The binder covers a patch of the DUF1439 domain-containing protein from Brachymonas denitrificans where a helix lies beside strand and loop residues. Much of this surface is hydrophobic, with polar and charged side chains toward the ends of the helix.

The target sequence: MLSVTGCSGMFSGEQTVFIDGSKLQQKLDTRFPVDKRLLGMFDVTVSNPRLSFDPAANKLGTRLTLATPAVFGLMPAMKGNVDLAYGLRYEPSDHSVRMTNVEVKSVDLKDEKGQGNSRANNALAMVGEQMFQDYTLYKFTASDLEKASKYQYTPTTITVKRNGVDVLLVPRK

The starting design, a 65-residue minibinder: SRMVKKLRAQIVLIKVLVSDQTDHVKRLEEQGADPEEIKMAKDFLKPLQKVLAKLQRKLEEELNQ

Modelled complex:
Amino acid sequence: MLSVTGCSGMFSGEQTVFIDGSKLQQKLDTRFPVDKRLLGMFDVTVSNPRLSFDPAANKLGTRLTLATPAVFGLMPAMKGNVDLAYGLRYEPSDHSVRMTNVEVKSVDLKDEKGQGNSRANNALAMVGEQMFQDYTLYKFTASDLEKASKYQYTPTTITVKRNGVDVLLVPRK
Amino acid sequence: SRMVKKLRAQIVLIKVLVSDQTDHVKRLEEQGADPEEIKMAKDFLKPLQKVLAKLQRKLEEELNQ
């Protein structure tokens, strides 16, 4: 449930909507695990998203678990974590908050013996950065924008807080 | 171009995998490994090379529009 925090918006009509971090985490949890086929030949399971908040940088982070089964004669089973860092932007076409400027901070995919491949991990980071650009983190609903019933509002500034995000809504001209 | 960036990243990854498997085959040959083992390693190199060629064609198409 979104909370509306009105601050000084009475004379300008501005409103602040707080999206609780636990709600964002719940949205992520419903999208995982996912199975993907990488490069048309490798099955990958992505799971266990863990959201984090960096108010100082105005960024979110997400840790994901990756796993691939063994492919006999080619590679052993691999498992590890990927750490993402990203900003947020509002997408007006579907009223969503999306990841932007996605950076993969680390990839530590390793086999059963704990052996990794730094070249492959670095290349996988590049693939991951492209996979998550513009990923939809949250979509506003009518109840999320209940103040819009009389005036049209446009989300603008998105500010990362310790345990969620604030979205500033301004009246449409 | 988002698609171009995506394809370039995928090509980097598949090139690493092709290189690693190529090196694996060479090590088996230098060690005098069982011919069946060498054949299996070469057979697994083929699908990697096919994926690389496919991605390179897709990239060329995207750049030429």
């Amino acid at each position: 449930m979104l909370s509306v925090t009105g601050c000084s918006g009475m004379f300008s009509g501005e409103q602040t909507v707080f999206i609780d971090g636990s709600k964002l985490q719940q949205k992520l949890d419903t999208r995982f695990p996912v199975d993907k086929r990488l490069l048309g030949m490798f099955d990958v399971t992505v799971s266990n998203p863990r959201l984090s908040f960096d108010p100082a940088a105005n960024k979110l982070g997400t840790r994901l678990t990756l796993a691939t089964p063994a492919v006999f004669g080619l590679m052993p089973a691999m498992k590890g974590n990927v750490d993402l860092a990203y900003g947020l932007r509002y997408e007006p076409s579907d009223h969503s908050v999306r990841m932007t400027n996605v950076e993969v901070k680390s990839v530590d995919l390793k086999d059963e013996k704990g052996q990794g491949n730094s070249r492959a991990n670095n290349a996988l980071a590049m693939v991951g950065e492209q996979m998550f650009q513009d990923y939809t983190l949250y979509k506003f609903t009518a109840s999320d924008l209940e103040k819009a019933s009389k005036y049209q509002y446009t989300p603008t500034t998105i500010t990362v807080k310790r345990n969620g995000v604030d979205v500033l809504l301004v009246p449409r001209k | 171009s988002r698609m171009v960036k995506k394809l370039r990243a995928q090509i980097v990854l598949i090139k690493v995998l092709v290189s690693d498997q190529t090196d694996h085959v060479k090590r088996l040959e230098e060690q005098g490994a069982d011919p069946e083992e060498i054949k299996m390693a070469k057979d697994f190199l083929k699908p990697l090379q096919k994926v690389l060629a496919k991605l390179q064609r897709k990239l060329e198409e995207e750049l030429n529009q």

The binder's first helix runs along the target from N117 to D134 and also meets target L38, L39 and F42. Its second helix covers target M41 and the loop around L74. Every structure and change in binding described here is computed, not measured. Each variant is compared with its parent, the best design so far.

## Positions 16, 20 and 21

Do V to T at position 16, D to E at 20 and Q to M at 21 leave binding unchanged? No, predicted binding falls sharply.

In the parent, V16 rests against target R119 and A120, and Q21 against target L74. Binder D20 forms a hydrogen bond with target N117 and a salt bridge with R119. The variant cannot be placed reliably on the target, and no single replacement can be blamed.

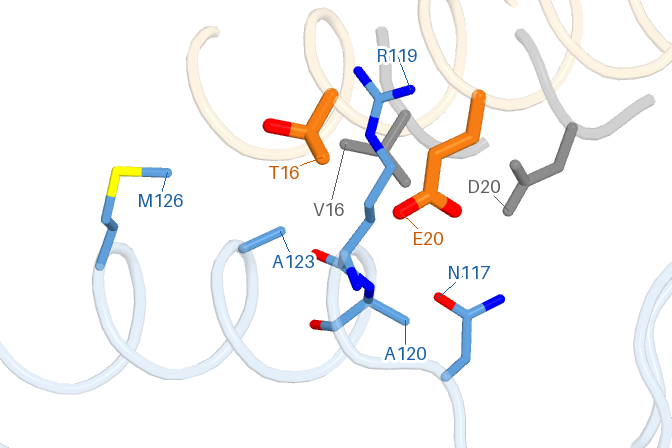
V to T at position 16 and D to E at 20 near target N117, R119 and A120, with old side chains gray, new ones orange and target residues blue. Only one of the repeated predictions is pictured each time, with dashes for its possible hydrogen bonds; only those that persist from model to model count as bonds in the text.

## Position 40

Does M to K at position 40 raise predicted binding? It does, and this variant becomes the parent.

Neither side chain keeps a lasting contact with the target from this second-helix position, so the contacts do not explain the gain.

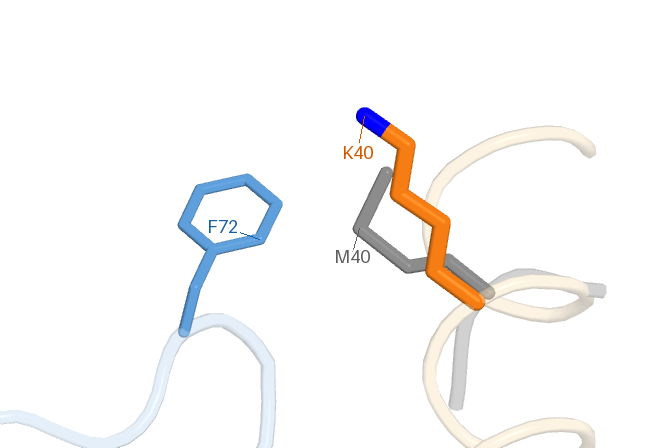
M to K at position 40, with target F72.

## Positions 9, 16 and 17

What affinity change is expected from A to L at position 9, V to K at 16 and L to I at 17? A large decrease.

The parent's A9 sits against target M126 and V127, V16 against R119 and A120, and L17 against F42. No dependable bound arrangement emerges for the variant. Leucine may crowd the target helix, and lysine may repel target R119, but these effects are not separated.

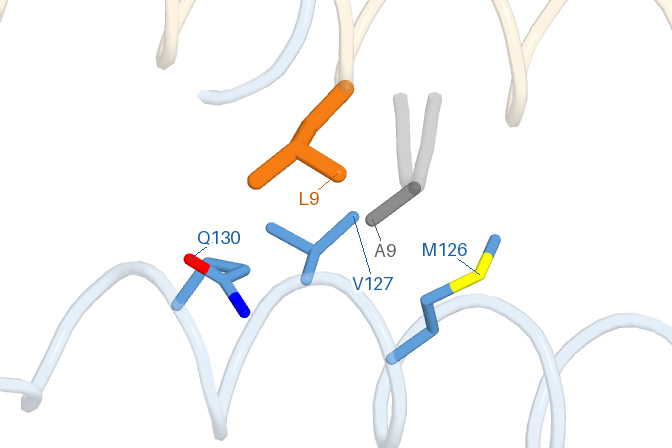
A to L at position 9, with target M126, V127 and Q130.

## Position 20

With D to N at position 20, does the variant match, exceed or fall short of the parent's binding? It is predicted to roughly match it, and the parent stays.

Neutral asparagine only grazes target N117 and R119, giving up aspartate's hydrogen bond and salt bridge. Those bonds may bring little net benefit, perhaps because water competes for them.

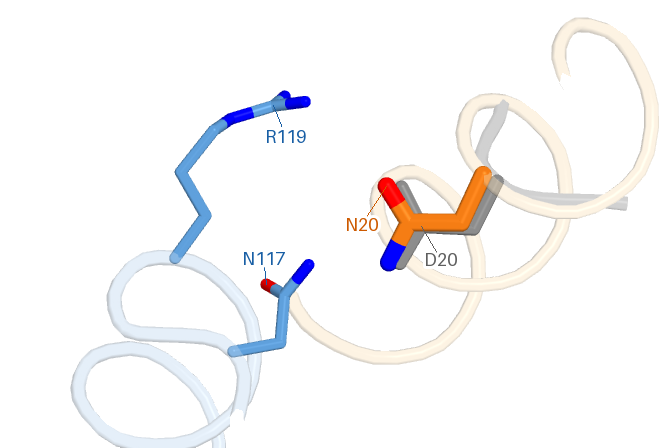
D to N at position 20, with target N117 and R119.

## Positions 2, 9 and 16

Do R to P at position 2, A to G at 9 and V to K at 16 hurt or help? They hurt predicted binding badly.

Binder R2, which forms a salt bridge with target D134, is removed along with the A9 and V16 side chains that lie against the target helix. Where the variant would sit is uncertain. Proline and glycine can both destabilize helices, so the loss need not come from the lysine.

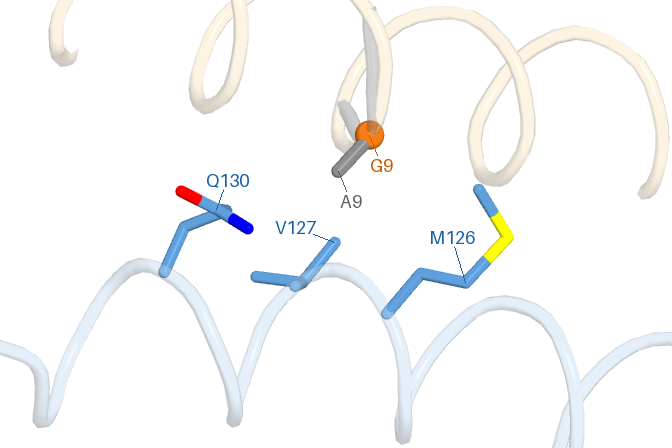
A to G at position 9, laid onto the parent's pose, with target M126, V127 and Q130.

## Position 9

Does A to I at position 9 leave binding unchanged? No, modelled binding drops steeply.

This replacement alone leaves the binder without a trustworthy placement. Alanine's methyl group fits against target M126 and V127, and the bulkier, branched isoleucine probably holds the helices apart, hydrophobic though it is.

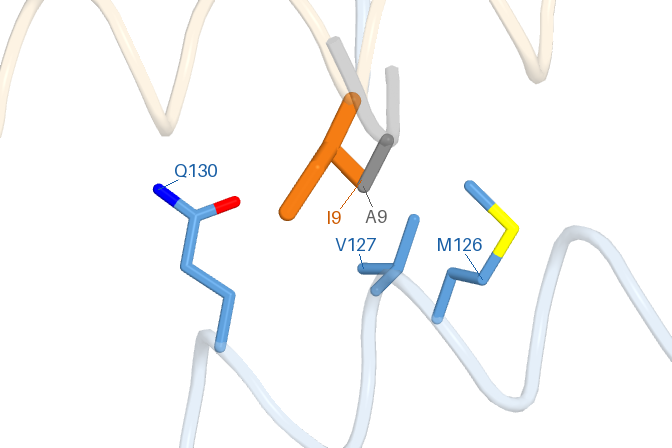
A to I at position 9, with target M126, V127 and Q130.

## Positions 6, 19 and 40

Do K to I at position 6, S to Y at 19 and K to M at 40 raise binding? They don't; they lower it in the prediction.

Binder I6 meets target Q130 as lysine does, Y19 leans on R119 where serine hardly reaches, and M40 brushes target G73. Undoing the earlier favorable replacement at 40 plausibly contributes, though the others may too.

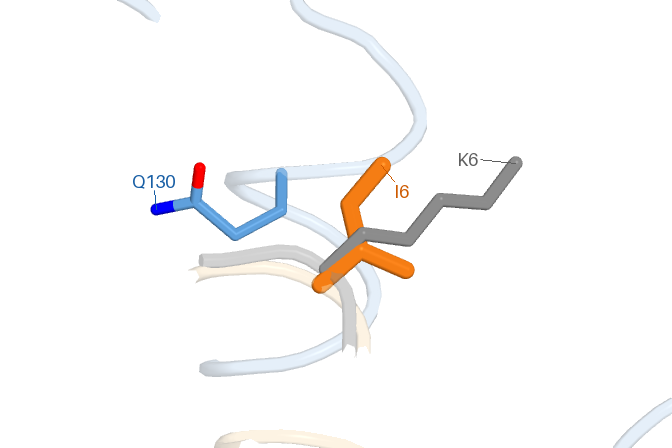
K to I at position 6, with target Q130.

## Position 20 again

What is the expected affinity change for D to K at position 20? A decrease.

Lysine loses aspartate's bonds to target N117 and R119 and only skims N117. Since asparagine gives up those bonds at no clear cost, the likelier trouble is a positive charge near the target's arginine.

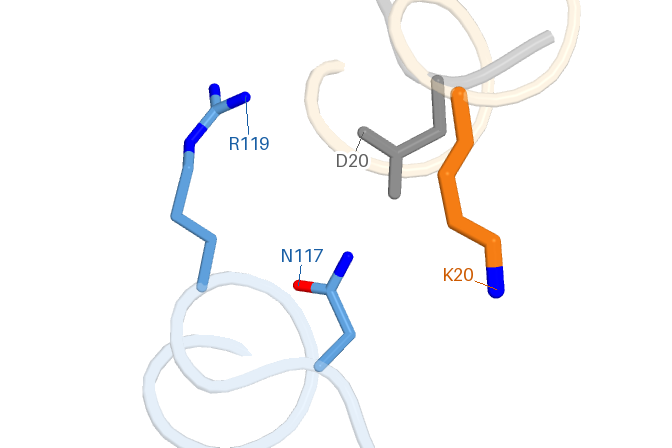
D to K at position 20, with target N117 and R119.

## Position 48

Does L to Q at position 48 put binding above, below or level with the parent's? Above it, as computed, and the replacement is carried forward.

Leucine contacts target M41, while glutamine reaches both M41 and F42, and binder P47 also settles against M41. Glutamine may suit a partly exposed site, packing with its carbons while its amide faces water.

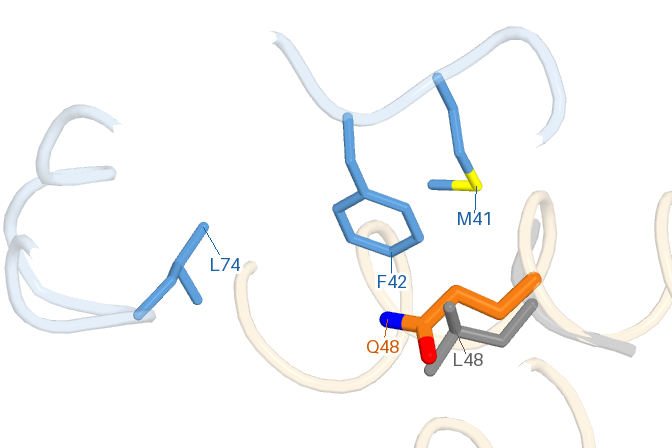
L to Q at position 48, with target M41, F42 and L74.

## Position 17

Does L to H at position 17 hurt or help predicted binding? Neither, so the parent stays.

Histidine keeps leucine's contact with target F42 and adds M75. Binder I14 gains contact with F42, while binder P47 leaves target M41. The ring seems an adequate substitute beside phenylalanine.

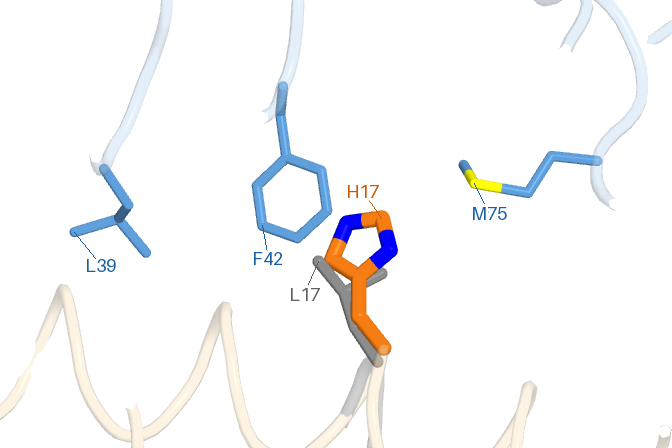
L to H at position 17, with target L39, F42 and M75.

## Position 41

Does A to V at position 41 leave binding unchanged? Yes, predicted binding is about the same, and alanine stays.

Valine presses against target L74, which alanine scarcely reaches, but binder P47 loses its contact with target M41. The gain and loss may offset each other.

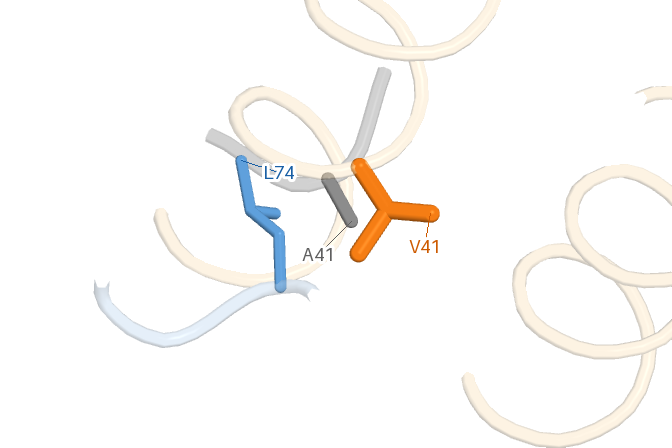
A to V at position 41, with target L74.

## Position 46

Does K to R at position 46 raise binding? It doesn't; modelled binding is flat, and lysine stays.

Both side chains are positive and neither engages the target consistently, so the interface probably feels little difference.

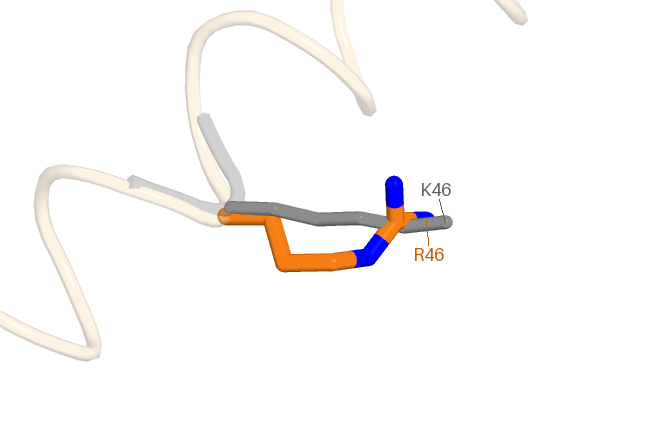
K to R at position 46, with no target residue close enough to draw.

## Positions 10, 17 and 24

What affinity change is expected from Q to E at position 10, L to H at 17 and H to L at 24? An increase, and all three pass to the new parent.

Binder E10 still lies against target L39, and H17 against F42. Binder L24 meets target L74, where histidine makes no lasting contact, and binder Q21 now hydrogen bonds to the L74 backbone. Binder I14 gains target F42, while P47 loses target M41. A better grip on the loop is a plausible cause, especially as H17 alone changes little, but the gain belongs to the set.

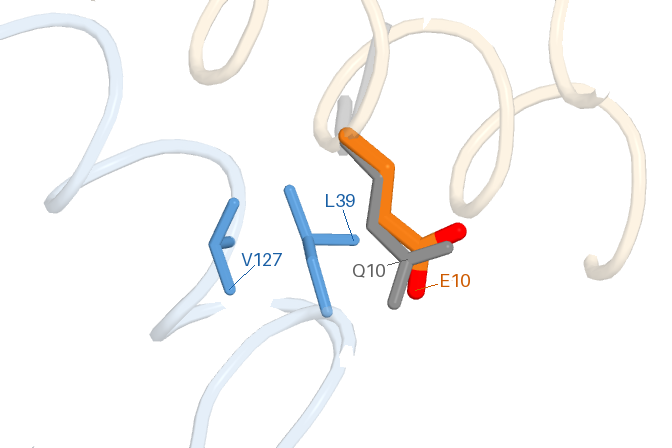
Q to E at position 10, with target L39 and V127.

## Position 6

With K to W at position 6, does the variant retain, exceed or fall short of the parent's binding? It is predicted to retain it, and is not adopted.

Lysine only brushes target Q130 in this parent, whereas tryptophan lies across Q130 and M131. Covering more surface here apparently adds little.

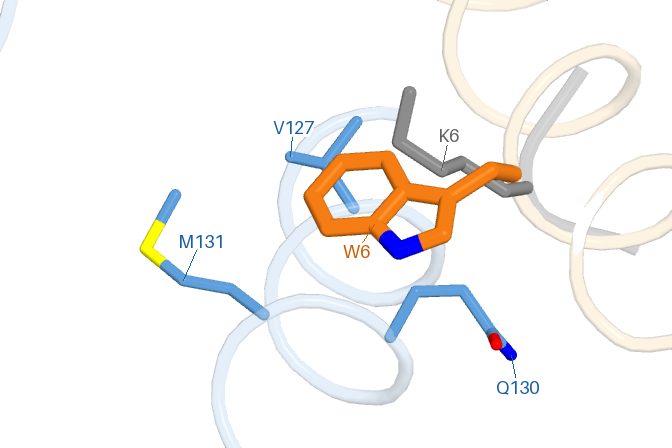
K to W at position 6, with target V127, Q130 and M131.

## Positions 8, 12 and 16

Do R to E at position 8, V to R at 12 and V to A at 16 hurt or help? They hurt computed binding greatly.

Position 8 loses a faint contact with target M126. Binder R12 still meets target A123 and M126, but brings charge to a nonpolar spot, and A16 keeps target R119 but loses A120. Binder S19 gains a hydrogen bond to R119. Meanwhile binder I14, Q21 and Q48 lose their links to target L39, the L74 backbone and F42, respectively. Such scattered losses suggest that the binder shifts, though which replacement drives this is unknown.

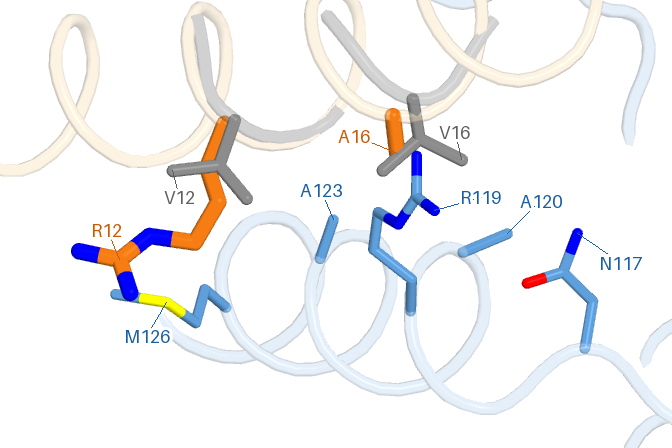
V to A at position 16 and V to R at 12, with target R119, A120, A123 and M126.

## Position 19

Does S to T at position 19 leave binding unchanged? Yes, the prediction is essentially level, and serine stays.

Both small hydroxyl side chains make only glancing contact with target R119, so the added methyl group seems to have little to do.

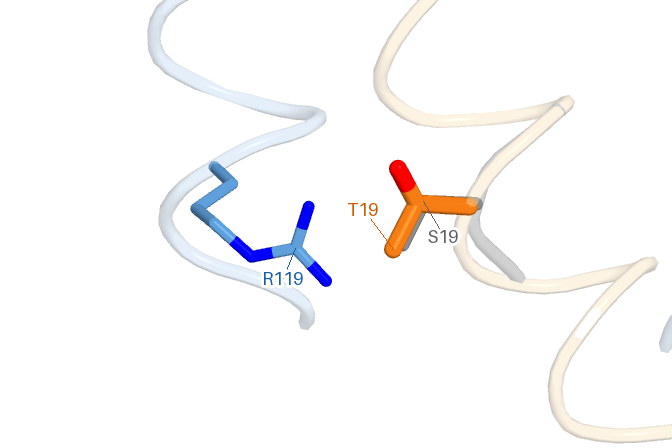
S to T at position 19, with target R119.

## What this target wants

The best design carries Q to E at position 10, L to H at 17, H to L at 24, M to K at 40 and L to Q at 48. Its predicted binding is far better than the starting design's, and its interface is modelled with confidence.

Its sequence: SRMVKKLRAEIVLIKVHVSDQTDLVKRLEEQGADPEEIKKAKDFLKPQQKVLAKLQRKLEEELNQ

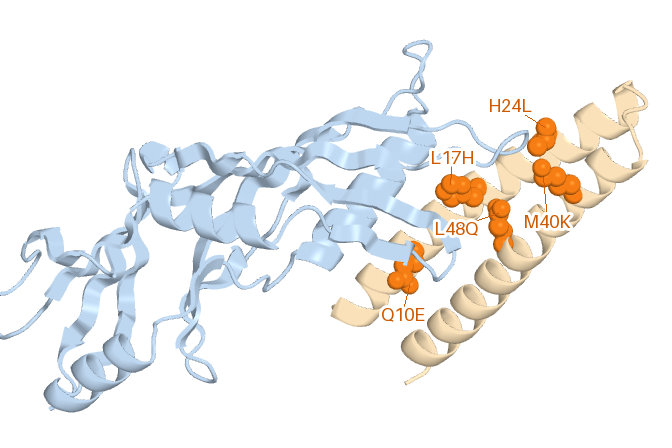
The final complex, with the target pale blue, the binder pale orange and side chains that differ from the start as orange spheres.

The predictions favor a snug, nonpolar face against the target helix: a small alanine at binder position 9, valines at 12 and 16, and L13 and I14 reaching target L39. The evidence is most direct at 9, since 12 and 16 change only alongside other positions, and 13 and 14 are never varied.

Around that core, they favor glutamine at 48 against target M41 and F42, and accept leucine or histidine at 17. Binder L24, Q21 and F44 hold the target's L74 loop, with L24 favored together with E10 and H17. Lysine is preferred to methionine at 40 for reasons the contacts leave open. Binder R2 and D20 pair with target D134 and R119, although neutral asparagine also serves at 20.

The predictions argue against bulk at 9, positive charge at 20, and combinations that disturb the valines at 12 and 16. Added contact at 6 or 41 earns no clear predicted gain.